Engineer: The target is a DUF4252 domain-containing protein from the Bacteroidota/Chlorobiota group: MKNTFKIILVLFFFLNIFNSEAQKVKDTSDNSAYLLKSEKPKFQITFPTNYKLEDSKTEKGLKTMFYRAVKNDDVYMFKFTEHKNPAVSPDNQVYMNASLESFVTGIHAELIKKFEFKEKKEKGLEAFLKIPDTQMNVFYRVLIVKHVQYQLIIITKAEEKTEEIINFFKSFHI

The starting binder is a nanobody: QVQLQESGGGLVQAGGSLRLSCAASGNISSSYRMGWYRQAPGKEREFVAAIYRKIPPIYADSVKGRFTISRDNAKNTVYLQMNSLKPEDTAVYYCASSRSSYWGQGTQVTVSS

Folding the sequences together gives this model.
């Protein structure tokens, strides 16, 4: 009876720790904590961990929102830019290329490869960058939907897309 | 071109701390990247840390968790806070900017065991 109670107490303590860790992991992978959902503009994206709003700006007819999450030394970034007047939006291909070039310049990166992607009805540019003098690489996507530009950016030591990177990219939809 | 001057080096016991400064003659707020590098005798110059405008700071694995890079745009200065120093951190430390191809004289850091 004392040993049985001690085993139950240890299991209860372990279950509480495990449930806390599992609940924390499930909550941290749960849609409510890791899901960024917007109605205007309409989209959703799921981060691999807790995200935060790093910056928001409204300048020259543009609304920009910038979100970031950090997991295991990997940085997941999501940015959207909305034209307040859609009639003045630039050509999509020009806009996507300019945004890639601005990001490359803005982090002093080396563009290794660039290609077009298409997943279901959404299409855009994908790129792989290296950050000189570091061991860090960048997986980059930019796409435009209904006059809103979206950038998905991962900074990591990985040389190839990991399952978490693939899931982050796949999690974005309108 | 931005002129850079390193300072704050010295002799310190292992486990100690130092704060390096990089004073700039020009406006560093327009630099996309400011960084610290180091060179030990007989070795190639190696990356230590960099601070960016658009991404979080990046550190070499050998210093991560011990060193912190920061920027004060108002003072036109970049800092490297070095904690838990080890003898293998002994080197001349150099500051660099993405707007400069110039290497200064650096500042000597010596960590005694």
């Amino acid at each position: 009876m004392k040993n049985t109670f001690k085993i139950i107490l240890v299991l209860f303590f372990f279950l509480n720790i495990f449930n806390s860790e599992a609940q924390k992991v499930k909550d941290t992978s749960d849609n409510s904590a890791y899901l960024l959902k917007s109605e205007k503009p309409k989209f959703q994206i799921t981060f691999p961990t807790n995200y935060k709003l790093e910056d928001s700006k409204t300048e020259k007819g543009l609304k920009t929102m910038f979100y970031r999450a950090v997991k295991n030394d990997d940085v997941y970034m999501f940015k959207f830019t909305e034209h307040k007047n859609p009639a003045v939006s630039p050509d999509n291909q020009v806009y996507m290329n300019a945004s890639l070039e601005s990001f490359v310049t803005g982090i002093h990166a080396e563009l290794i490869k660039k290609f077009e992607f298409k997943e279901k009805k959404e299409k855009g540019l994908e790129a792989f960058l290296k950050i000189p003098d570091t061991q860090m690489n960048v997986f980059y996507r930019v796409l435009i939907v209904k006059h809103v530009q979206y950038q998905l950016i991962i900074i990591t030591k990985a040389e190839e897309k990991t399952e978490e990177i693939i899931n982050f990219f796949k999690s974005f939809h309108i | 071109q931005v002129q850079l001057q390193e300072s704050g080096g010295g002799l310190v016991q292992a486990g100690g701390s130092l704060r390096l400064s990089c004073a700039a003659s020009g406006n560093i707020s327009s630099s996309y990247r400011m960084g610290w590098y180091r060179q030990a005798p007989g070795k190639e110059r190696e990356f230590v840390a960099a601070i960016y405008r658009k991404i979080p700071p990046i550190y070499a694995d050998s210093v991560k968790g011990r060193f912190t890079i920061s920027r004060d745009n108002a003072k036109n200065t970049v800092y490297l806070q070095m904690n838990s120093l080890k003898p293998e951190d002994t080197a001349v430390y150099y500051c660099a900017s993405s707007r400069s191809s110039y290497w200064g004289q650096g500042t000597q850091v010596t960590v005694s065991s």

Where do they meet?

Analyst: All structures and binding outcomes here are computed, not measured. Numbering is sequential along each chain and follows no antibody scheme.

The nanobody's CDR2 loop covers a hydrophobic patch that includes target M77, F103, I107, I131, M136 and I155. CDR1 and CDR3 lie by target H108, framework residues Y37 and F47 meet the target loop around D133, and binder D61 and K64 form salt bridges with target K157 and D73. Each mutant is made from the best design so far, the template, and compared with it.

Engineer: What happens with Y to D at positions 32 and 52, plus S to I at position 98?

Analyst: Predicted binding is far weaker, with no reliable pose. In the template, binder Y32 rests on target T105 and G106, Y52 on I107 and I131, and S98 on H108. A carboxylate beside isoleucines is probably costly, though the three substitutions cannot be judged separately.

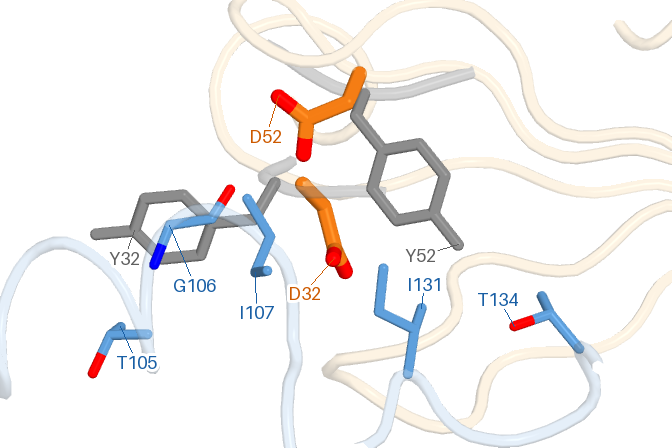
Y to D at positions 32 and 52 near target T105, G106, I107 and I131, with old side chains gray, new ones orange and target residues blue. Only one of the repeated predictions is pictured each time, with dashes for its possible hydrogen bonds; the text follows the consensus of the predictions, so the two can differ.

Engineer: And Y to H at position 32, K to M at 54 and P to K at 56?

Analyst: The calculation strongly disfavors this mutant and cannot place it with confidence. Methionine cannot reproduce the hydrogen bond from binder K54 to target S102. Binder P56 lies against target R68 and V75, so a lysine there may also be repelled by the arginine.

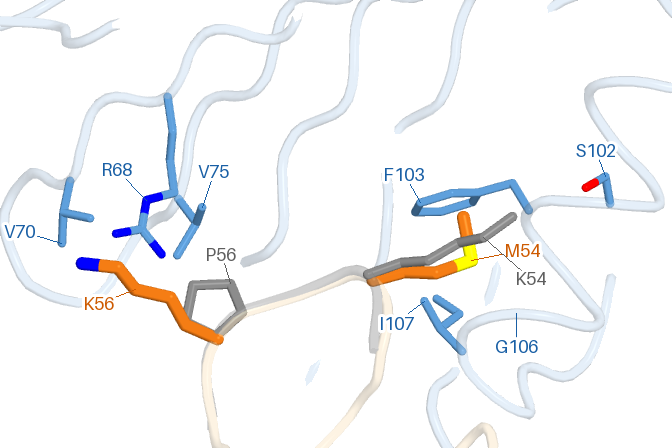
K to M at position 54 and P to K at 56, overlaid on the template's pose near target R68, V75 and S102.

Engineer: What about I to L at position 55 alone?

Analyst: It is predicted to diminish binding greatly. Binder I55, in CDR2, nestles among target M77, F103, I107 and I155. Leucine has the same size and similar hydrophobicity but branches differently, which suggests that shape matters here. No dependable pose is available to confirm that.

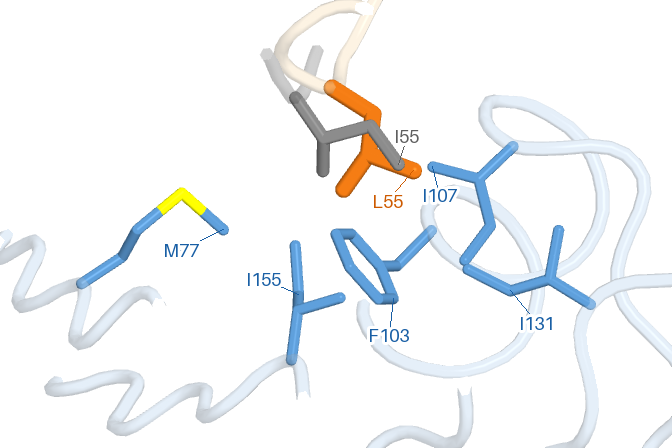
I to L at position 55, among target M77, F103, I107 and I155.

Engineer: How about Y to F at position 32, Y to R at 52 and I to R at 55?

Analyst: Predicted binding is sharply reduced, and the placement is uncertain. Position 32 loses only a hydroxyl, but binder residues 52 and 55 both touch target I107 in the template. Burying long, charged side chains on that nonpolar surface is the likelier problem.

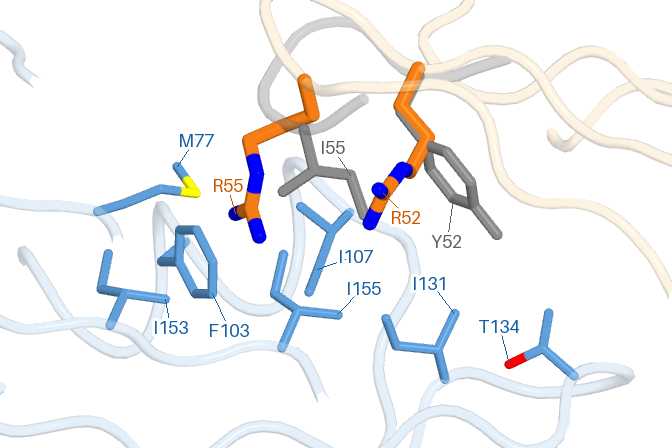
Y to R at position 52 and I to R at 55, overlaid on the template's pose near target F103, I107 and I131.

Engineer: What does P to L at position 56 do?

Analyst: Predicted binding is much weaker, with no convincing pose. Proline fits compactly against target R68 and V75 and restricts the CDR2 backbone. Leucine is bulkier and frees that backbone, and either change could unsettle neighboring binder I55.

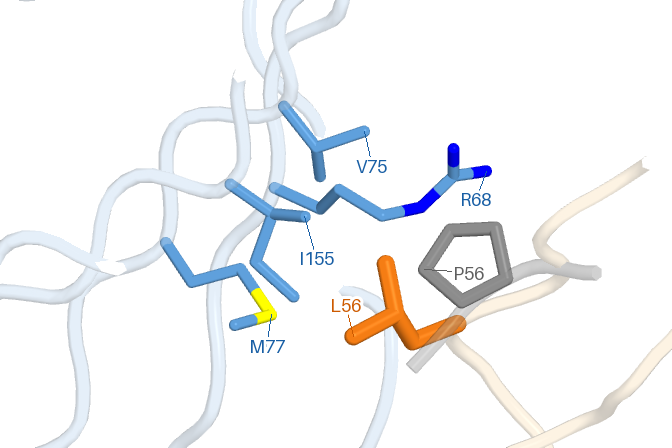
P to L at position 56, beside target R68, V75, M77 and I155.

Engineer: And Y to M at position 52?

Analyst: This is predicted to boost binding, and the mutant becomes the template. Tyrosine touches target I107 and I131, whereas methionine keeps only I107, and binder D61 now sits near the like-charged target D73. Those contacts do not explain the gain. Possibly a flexible, nonpolar side chain suits this hydrophobic spot better than a ring bearing a hydroxyl.

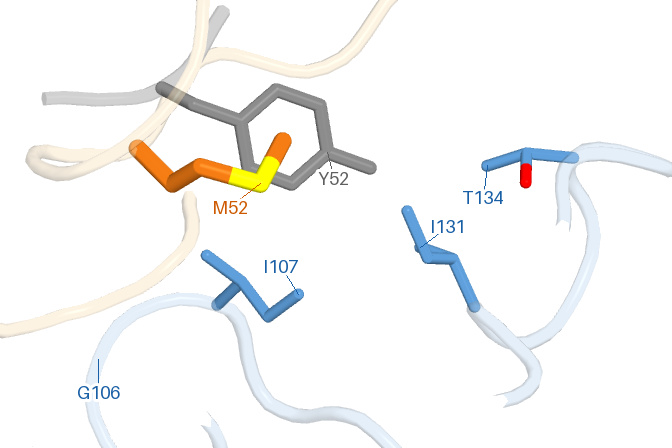
Y to M at position 52, near target I107 and I131.

Engineer: What comes of S to G at position 31, I to A at 58 and S to N at 98?

Analyst: Predicted binding is reduced, so the template stays. Binder I58 covers target I131, T134 and M136, and alanine no longer reaches I131. Binder K54 also loses target G106, while binder K64 approaches the like-charged target K157. Position 31 still only grazes the target and 98 still meets target H108, so thinner packing at 58 is a plausible contributor.

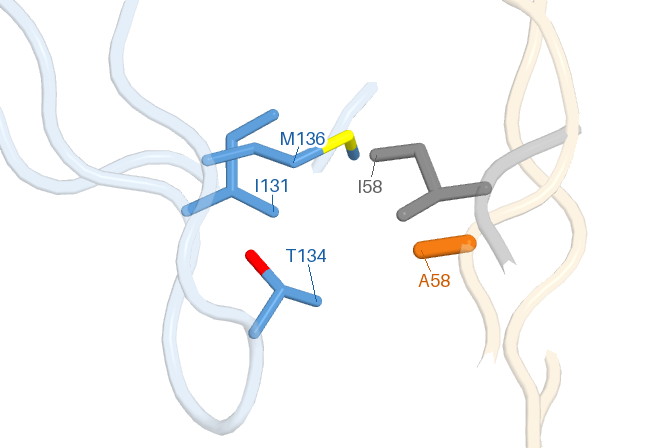
I to A at position 58, with target I131, T134 and M136.

Engineer: Suppose the substitutions are R to K at position 33, I to V at 55 and S to R at 98?

Analyst: They are heavily disfavored by the calculation, which finds no trustworthy pose. In the template, binder R33 lies against target H108 and hydrogen-bonds to the backbone of P132, an arrangement lysine may not match. Valine would fill less of the hydrophobic patch than binder I55, and arginine at 98 could crowd target H108.

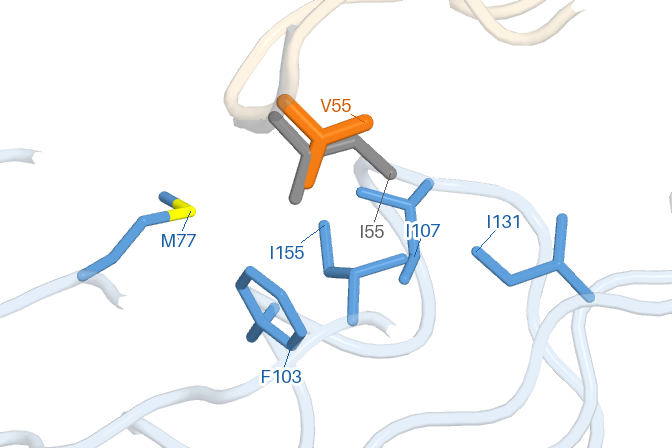
I to V at position 55, among target M77, F103, I107 and I155.

Engineer: And S to T at position 31, K to Q at 54 and S to G at 98?

Analyst: Predicted binding is stronger, and all three enter the template. Binder Q54 gives up the lysine's hydrogen bond to target S102 but keeps F103 and G106 and adds I107. Binder G98 hydrogen-bonds through its backbone to target H108, while T31 only brushes target G106. Binder R33 gains a backbone-to-backbone hydrogen bond with target G106 and contact with I107, and binder D61 is no longer near target D73. The loops may be seating more closely, though no single substitution can take the credit.

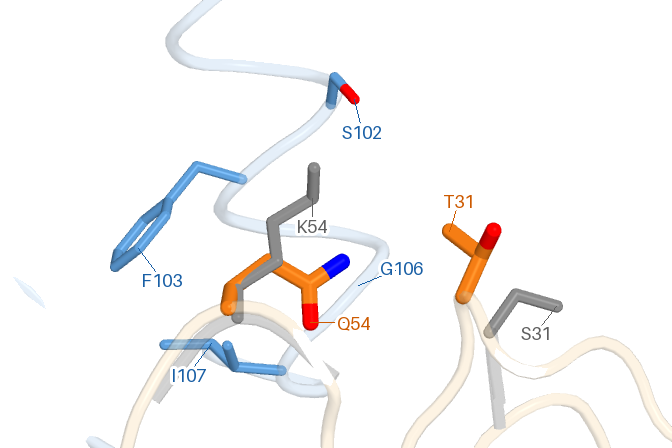
K to Q at position 54 and S to T at 31, near target S102, F103, G106 and I107.

Engineer: What about Y to N at position 32, R to Q at 33 and Q to N at 54?

Analyst: Predicted binding is greatly reduced. Binder Q33 keeps target H108 but loses I107 and the hydrogen bonds to G106 and P132. The shorter N32 and N54 only skim the target, and binder G98 loses its hydrogen bond. A new contact between binder R99 and target H108 apparently cannot make up for this.

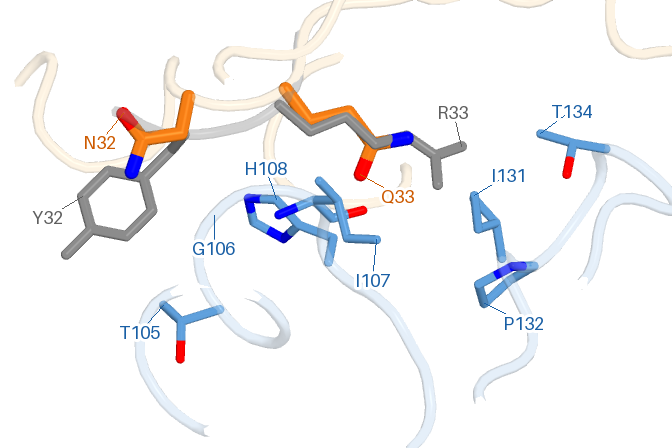
R to Q at position 33 and Y to N at 32, near target T105, G106, H108 and P132.

Engineer: How does P to F at position 56 fare?

Analyst: It is predicted to diminish binding severely. In this template the proline touches target R68 and M77. Phenylalanine meets M77 and I155 instead, and the nanobody shifts, taking its Y32 off target T105 and its Q54 off target F103 and G106. The ring seems to fit only at the expense of other contacts.

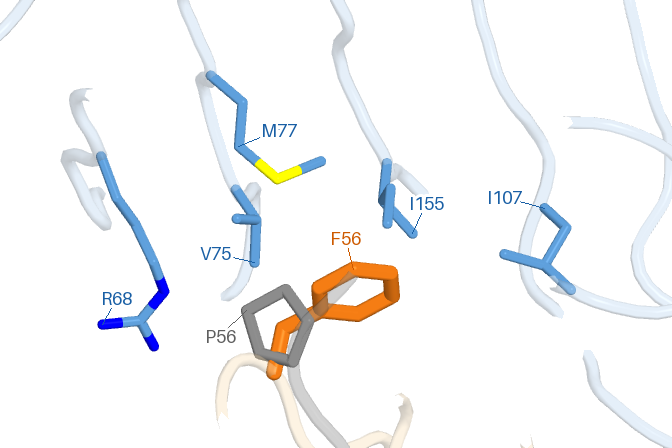
P to F at position 56, beside target R68, M77 and I155.

Engineer: And I to W at position 58?

Analyst: Predicted binding is far weaker. Tryptophan keeps target M136, reaches I155 and T156 and hydrogen-bonds to the backbone of T134, but leaves I131. The pose moves, and despite some new contacts, binder R33 loses target G106 and I107, and binder P56 loses target M77. The indole is probably too large for this seat.

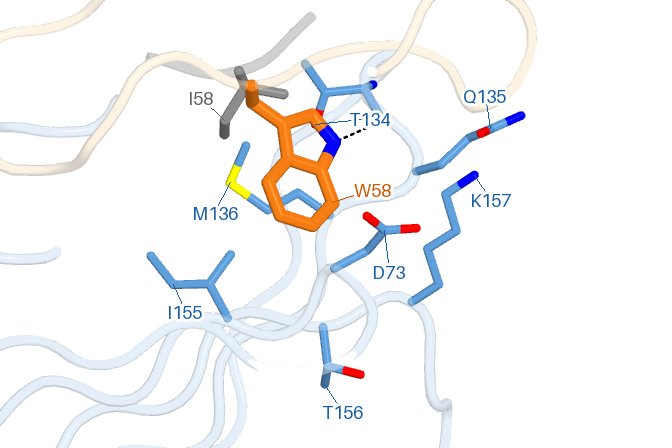
I to W at position 58, with target T134, M136, I155 and T156.

Engineer: What follows from R to S at position 33, I to P at 58 and G to A at 98?

Analyst: The calculation strongly disfavors them, leaving the pose unresolved. Serine is probably too short to replace the arginine's bond to target P132, proline may distort the binder backbone by target M136, and alanine's methyl could hinder the approach to target H108.

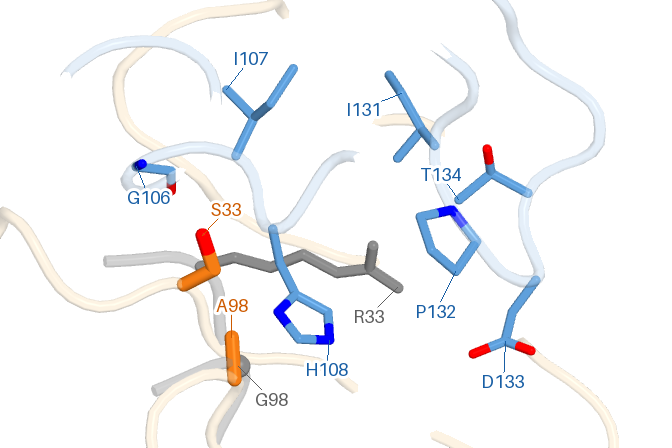
R to S at position 33 and G to A at 98, overlaid on the template's pose near target H108, P132 and D133.

Engineer: And Y to W at position 32, P to L at 56 and G to D at 98?

Analyst: Predicted binding is much reduced, again without a credible pose. Leucine at 56 is already disfavored alone in the starting design, so it may be enough. Extra bulk by target T105 and a charged side chain by target H108 have no separate test.

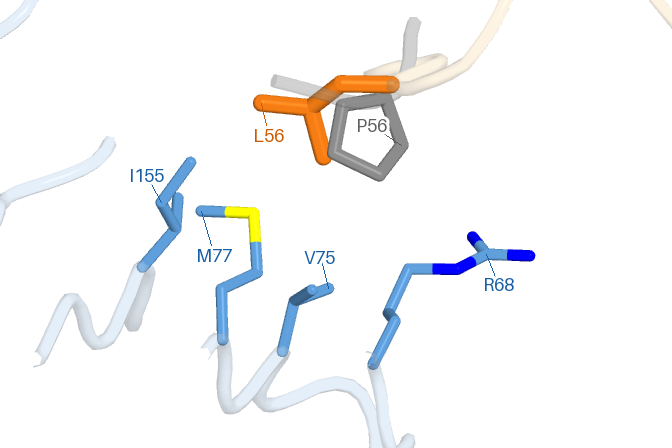
P to L at position 56, near target R68, V75 and M77.

Engineer: What about Y to N at position 32, M to F at 52 and S to G at 100?

Analyst: Predicted binding is improved, and this becomes the template. Binder F52 touches both target I107 and I131, plausibly offering tyrosine's reach without its polar hydroxyl. N32 gives up target T105, and G100 makes no lasting contact, but binder R99 now settles against target H108 and P132. These gains seem to outweigh binder R33 losing target G106 and I107, and binder Q54 losing G106. N32 also appears in a strongly disfavored mutant, so its own effect is unclear.

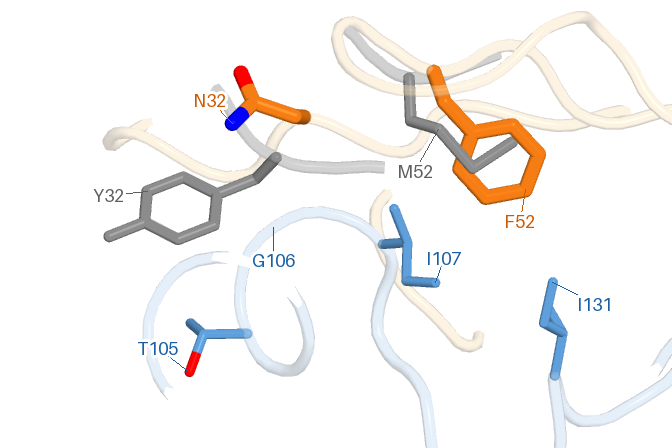
M to F at position 52 and Y to N at 32, near target T105, G106, I107 and I131.

Engineer: And T to V at position 31, R to Y at 33 and R to K at 99?

Analyst: Predicted binding is weaker. Binder Y33 and K99 still touch target H108, but position 33 loses its hydrogen bond to target P132 and salt bridge to D133, and position 99 loses target P132 and a salt bridge to E110. V31 has no steady contact, and binder F52 slips off target I131. Since lysine keeps the charge at 99, arginine's reach and shape may matter too.

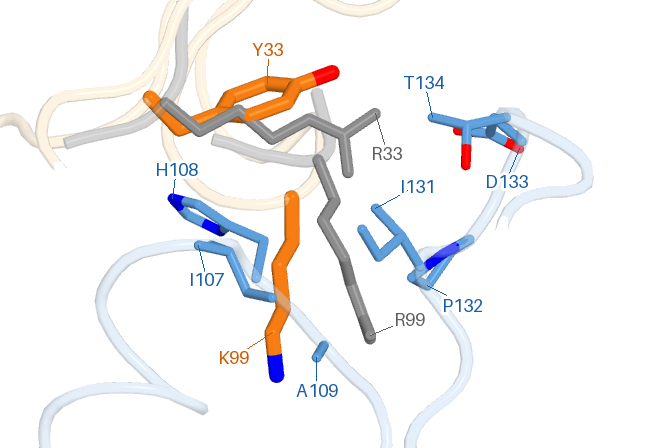
R to Y at position 33 and R to K at 99, near target H108, P132 and D133.

Engineer: Which design is best overall?

Analyst: The current template, whose predicted binding is far stronger than the starting design's. It carries S to T at position 31, Y to N at 32, Y to F at 52, K to Q at 54, and S to G at 98 and 100.

Its sequence is: QVQLQESGGGLVQAGGSLRLSCAASGNISSTNRMGWYRQAPGKEREFVAAIFRQIPPIYADSVKGRFTISRDNAKNTVYLQMNSLKPEDTAVYYCASGRGSYWGQGTQVTVSS

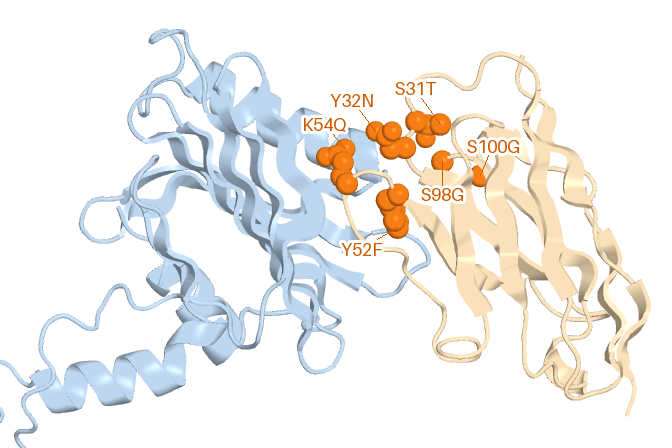
The final complex, with the target pale blue, the binder pale orange and side chains that differ from the start as orange spheres.

Engineer: What does this target want from a binder?

Analyst: The predictions favor a closely fitted, hydrophobic CDR2: I55 among target M77, F103, I107 and I155, P56 against target R68 and V75, and I58 over target I131, T134 and M136. Position 52 does best with a nonpolar side chain, methionine or phenylalanine, on target I107.

Around that core, they favor arginines at binder 33 and 99, which lie against target H108 and pair with D133 and E110. Glutamine at 54 and glycine at 98 are favored as part of a group. The framework contacts persist, with Y37 and F47 at target D133 and D61 at target K157, but no substitution tests them.

The predictions argue against reshaping binder I55, enlarging P56 or placing tryptophan at 58. Less directly, from combined substitutions, they also argue against charge at 52, 55 or 56, shrinking 58, and replacing either arginine.